Q: The target is a quercetin dioxygenase-like cupin family protein: MDVAAINQLAAEQLAKAESAESGRSSVTVYSRPGARLRQTLMALTAGNVMGEHKSPGDASLLCIQGRVRLHAGDTELELAPGDLIAVPPQRHDVEALEPSALLLTVALH

The starting nanobody is: QWQLVESGGGLVQAGGSLRLSCTASGRVSLSGHVGWYRQTAGNEREWVAFIEGDGKLKYADSVKGRFTISRDNAKNTVYLQMNSLKPEDTAVYYCARLKNRDPRDTGDAYWGQGTPVTVSS

A: All structures and binding effects here, however believable, are computed rather than measured.

Q: Numbering each chain sequentially, the first candidate puts methionine in place of the binder's Lys99, in CDR3. What happens?

A: Lys99 rests against target Val49, and its backbone hydrogen-bonds to target Arg24 and Val49. The candidate is predicted to bind more weakly. It has no reliable pose, so the cause is unclear.

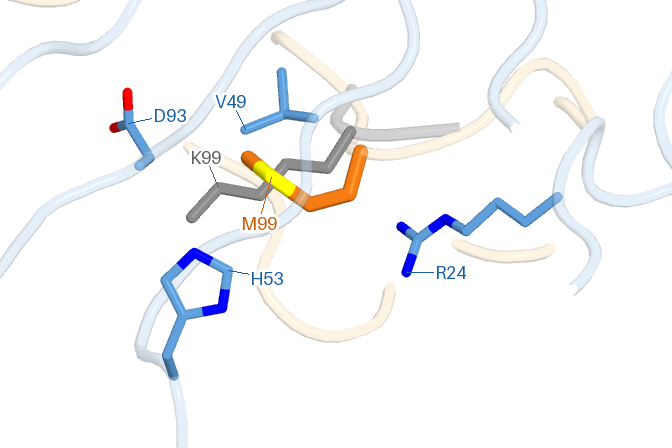
Methionine (orange) in place of Lys99 (gray), with target Arg24, Val49 and Asp93 in blue. The close-ups each come from a single predicted structure, whose polar contacts are dashed; some don't hold up in repeat predictions, and the text doesn't count them.

Q: And proline in place of Lys99?

A: With the same contacts at stake, this swap is predicted to destabilize the complex. No dependable pose emerges, but proline lacks a backbone NH and may disrupt the pairing with the target strand at Val49.

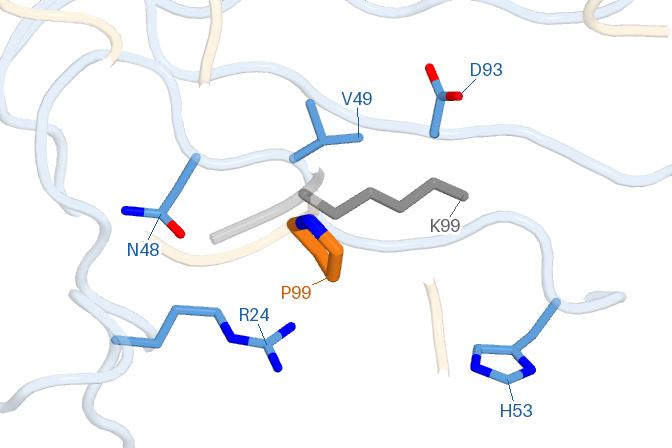
Proline in place of Lys99, near target Arg24, Asn48 and Val49.

Q: What about histidine in place of Arg27, in CDR1, with asparagine in place of Asp102, in CDR3?

A: Arg27 leans on target His71, and Asp102 lies against the like-charged target Glu21. This candidate is predicted to bind more tightly and becomes the baseline. Both new residues keep those partners, and binder His33 gains a hydrogen bond to the backbone of target Asn48. Removing charge repulsion plausibly helps, though neither swap is tested alone.

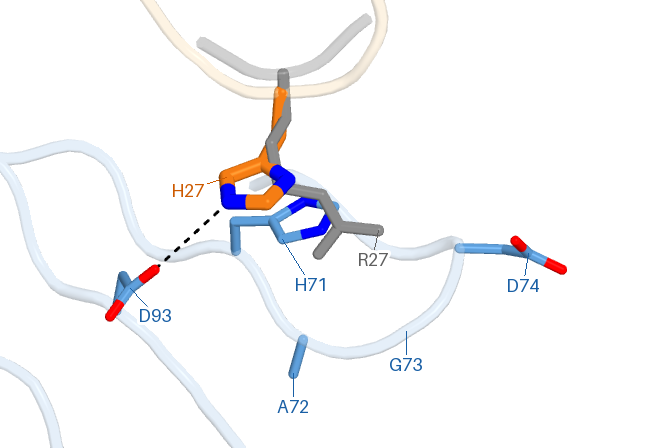
Histidine in place of Arg27, near target His71 and Asp93.

Q: Next, leucine in place of His27 and histidine in place of Leu98?

A: His27 contacts target His71, while Leu98 has no lasting partner. Much weaker binding is predicted. Without a trustworthy pose, the loss cannot be traced to particular contacts.

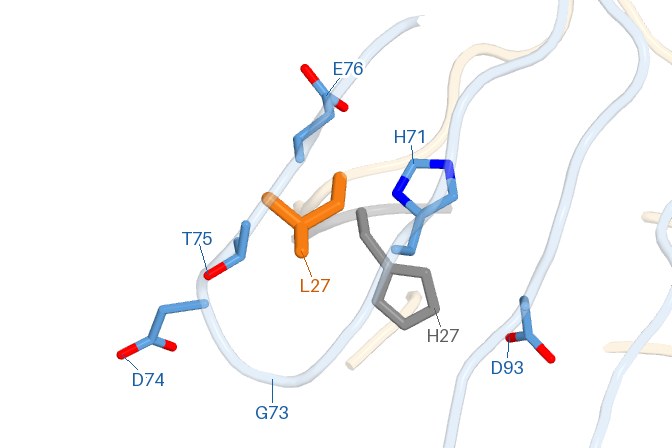
Leucine in place of His27, near target His71 and Glu76.

Q: How does proline in place of Lys99 fare with glycine in place of Asn100?

A: In this baseline, Lys99 adds a salt bridge with target Asp93 to its earlier contacts, and Asn100 sits against target Ser22. The pair is predicted to destabilize the complex greatly. The binder's placement is uncertain; stiffening one position and loosening the next may distort CDR3.

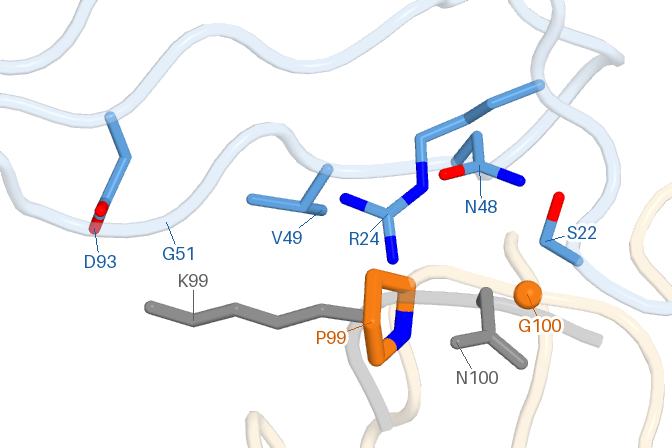
Proline in place of Lys99 and glycine in place of Asn100, near target Ser22, Arg24 and Val49.

Q: What of arginine in place of Glu52, in CDR2, with methionine in place of Lys99?

A: Glu52 has no steady partner, while Lys99 engages target Arg24, Val49 and Asp93. Together the swaps are predicted to stabilize the complex, and both enter the baseline. Met99 loses the salt bridge but keeps the backbone bonds and packing, and Arg52 grazes target Glu18. A positive charge may suit that acidic neighbor. Still, methionine alone was unfavorable in the starting design, so its effect may depend on context, and the credit cannot be divided.

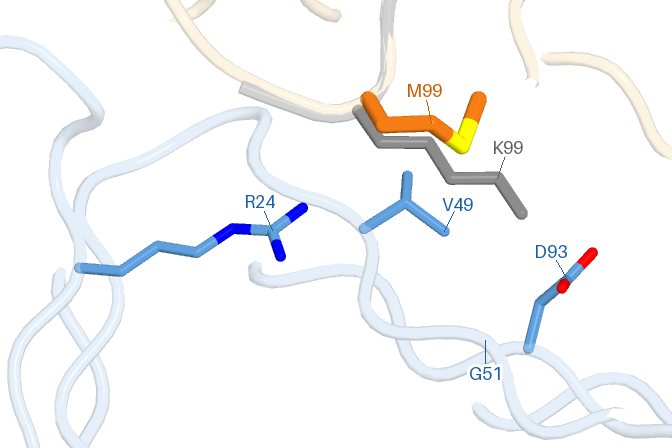
Methionine in place of Lys99, near target Arg24, Val49 and Asp93.

Q: And tryptophan in place of Gly53, with phenylalanine in place of Arg101?

A: Gly53 just brushes target Ala46 and Gly47. Arg101 forms a salt bridge with target Glu18, hydrogen-bonds to the target backbone at Glu18 and Ala20, and lies along Ser22 and Gly23. The candidate is predicted to bind far more weakly, and no convincing pose is found. Phenylalanine cannot supply those polar interactions, and tryptophan may crowd the interface.

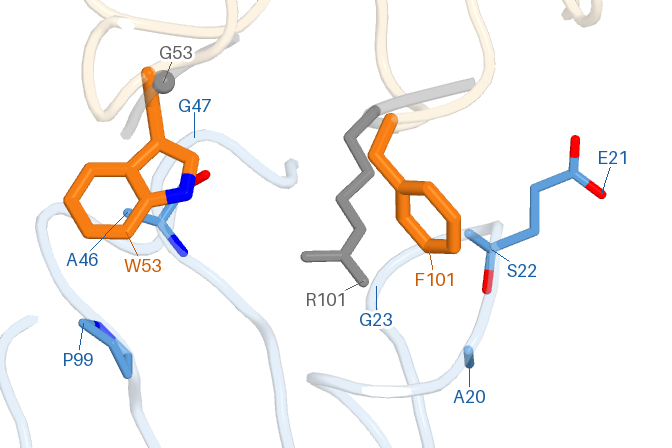
Tryptophan in place of Gly53 and phenylalanine in place of Arg101, overlaid on the baseline pose near target Ser22, Ala46 and Gly47.

Q: What does glycine in place of His27 do?

A: His27 rests on target His71, and the swap is predicted to weaken binding. Gly27 only skims target Glu76, so the lost packing is a likely cost.

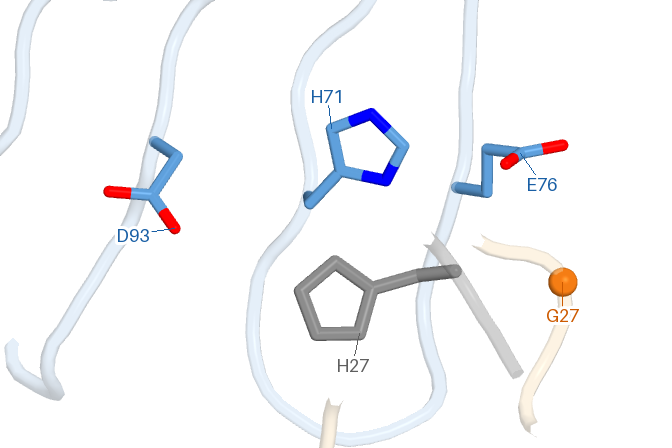
Glycine in place of His27, near target His71 and Glu76.

Q: How about arginine in place of His27 and phenylalanine in place of His33?

A: His27 meets target His71. His33 lies against target Gly47 and Asn48, hydrogen-bonding to Asn48 and to the backbone of Ala46 and Asn48. Strong destabilization of the complex is predicted. There is no reliable pose to inspect, but phenylalanine's larger, nonpolar ring may fit this polar patch poorly.

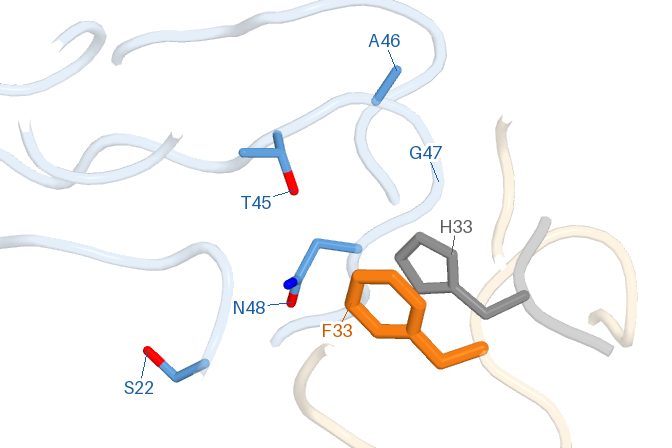
Phenylalanine in place of His33, near target Ala46, Gly47 and Asn48.

Q: And alanine in place of Asp54, with asparagine in place of Tyr110?

A: Asp54 lightly touches target Ala46, and Tyr110 hydrogen-bonds to target Asp93. This candidate is predicted to bind much more weakly. Its pose is unresolved, though asparagine may be too short to reach Asp93.

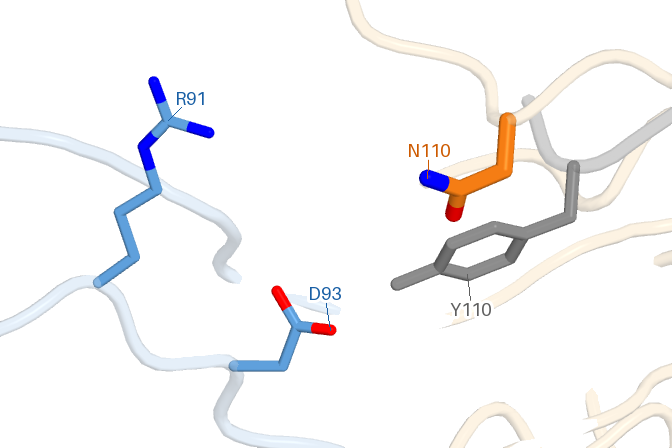
Asparagine in place of Tyr110, near target Arg91 and Asp93.

Q: What follows from glycine in place of Arg101 and aspartate in place of Asn102?

A: Arg101 grips target Glu18 and the loop after it, where Asn102 meets Glu21. The swaps are predicted to destabilize the complex severely. Gly101 makes only a backbone hydrogen bond with target Ser22, and Asp102 puts negative charge back beside Glu21. Both changes probably suit this acidic patch badly.

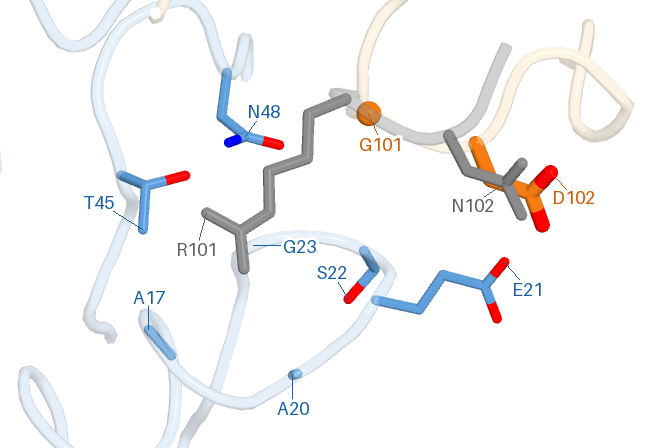
Glycine in place of Arg101 and aspartate in place of Asn102, near target Glu21 and Ser22.

Q: What about leucine in place of His27 on its own?

A: The contact at stake is again target His71, and the candidate is predicted to bind far more weakly. Yet Leu27 still packs there and adds a hydrogen bond from its backbone. Binder His33 loses its bond to the backbone of target Asn48, but the contacts hardly explain so large a drop.

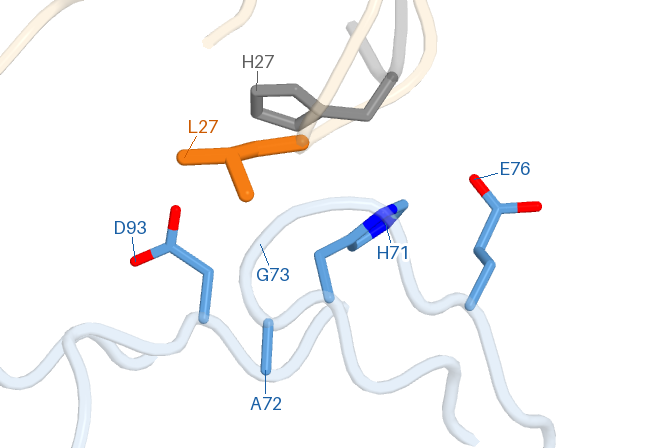
Leucine in place of His27, near target His71, Ala72 and Glu76.

Q: And phenylalanine in place of Ser31, in CDR1?

A: Ser31 makes glancing contact with target Glu95. This swap is predicted to destabilize the complex greatly. Phe31 merely brushes target Leu97; its bulk may be awkward here, but the contacts give no clear cause.

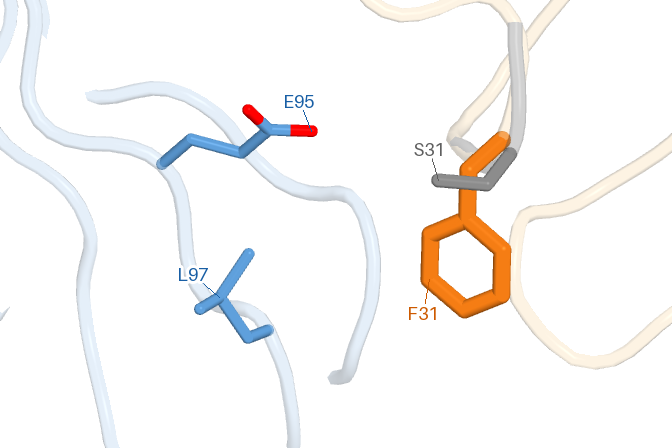
Phenylalanine in place of Ser31, near target Glu95 and Leu97.

Q: How does asparagine in place of Arg97 do with arginine in place of Asn102?

A: Arg97 forms a salt bridge with target Glu95 and hydrogen-bonds to the backbone of target Gly47, while Asn102 touches target Glu21. Much weaker binding is predicted, with no credible pose. Losing the salt bridge may outweigh any attraction gained near Glu21.

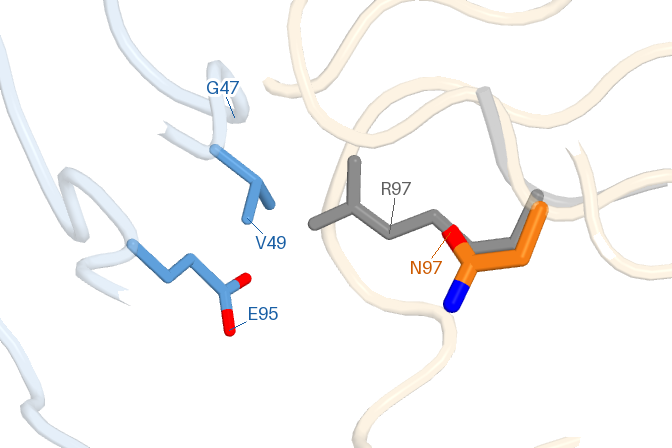
Asparagine in place of Arg97, overlaid on the baseline pose near target Gly47 and Glu95.

Q: What of leucine in place of His33 and methionine in place of Arg97?

A: Both old residues hydrogen-bond to the target's Ala46 to Asn48 stretch, and Arg97 also pairs with target Glu95. The candidate is predicted to bind far more weakly. Its placement is uncertain, but neither new side chain can replace those polar bonds, which likely matters.

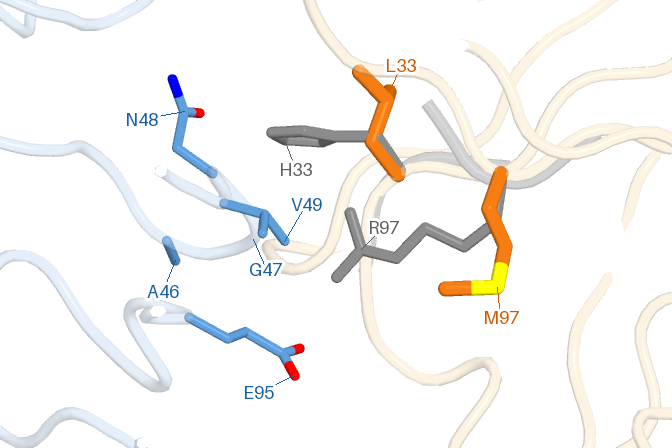
Leucine in place of His33 and methionine in place of Arg97, overlaid on the baseline pose near target Gly47, Asn48 and Glu95.

Q: And asparagine in place of His33?

A: His33 engages target Ala46, Gly47 and Asn48. This swap is predicted to stabilize the complex greatly and joins the baseline. Asn33 nestles against Gly47 and hydrogen-bonds to its backbone. A smaller polar side chain may fit better, but the contacts alone do not explain the gain: the bonds to Ala46 and Asn48 disappear, and binder Asp54 now lies near the like-charged target Glu18.

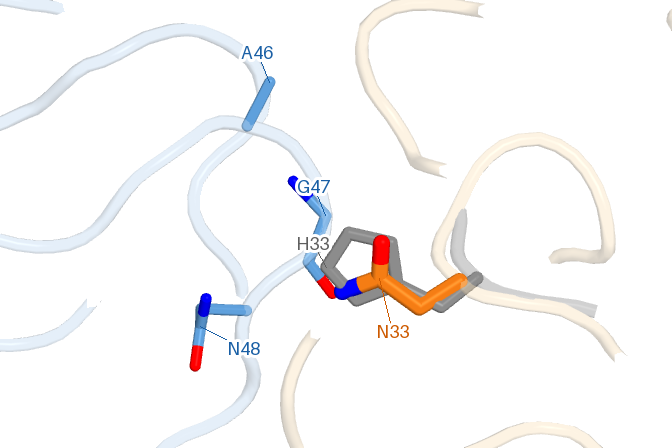
Asparagine in place of His33, near target Ala46, Gly47 and Asn48.

Q: Which design is best overall?

A: The one carrying His27, Asn33, Arg52, Met99 and Asn102, which has a confidently modelled interface and is predicted to bind far more tightly than the start: QWQLVESGGGLVQAGGSLRLSCTASGHVSLSGNVGWYRQTAGNEREWVAFIRGDGKLKYADSVKGRFTISRDNAKNTVYLQMNSLKPEDTAVYYCARLMNRNPRDTGDAYWGQGTPVTVSS

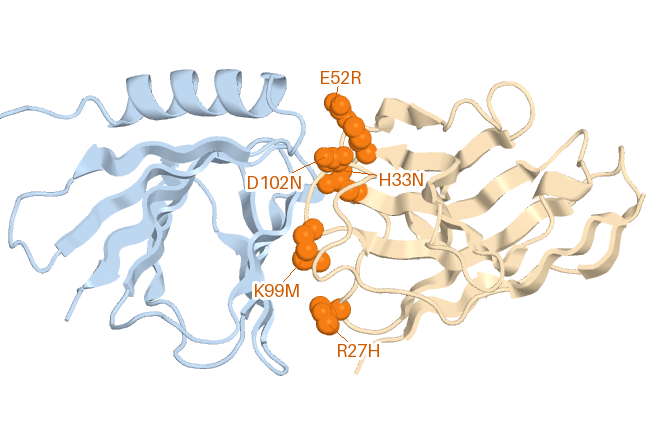
The final complex, with the target pale blue, the binder pale orange and side chains that differ from the start as orange spheres.

Q: What does this target want from a binder?

A: The predictions favor a CDR3 that meets the target's acidic side chains and exposed backbone: Arg97 for target Glu95 and Gly47, Arg101 for target Glu18 and the following loop, and Tyr110 for target Asp93. These residues are changed only in paired swaps, so their individual importance is inferred. Binder position 99 needs a backbone able to pair with target Val49.

Single swaps support a compact, polar asparagine at binder position 33, against target Gly47, and histidine over leucine or glycine at 27, against target His71. Paired swaps support neutral Asn102 beside target Glu21, and Arg52 together with Met99.

In the binder, the predictions argue against proline at 99, phenylalanine at 31, negative charge at 102, nonpolar side chains at 33, and giving up Arg97 or Arg101.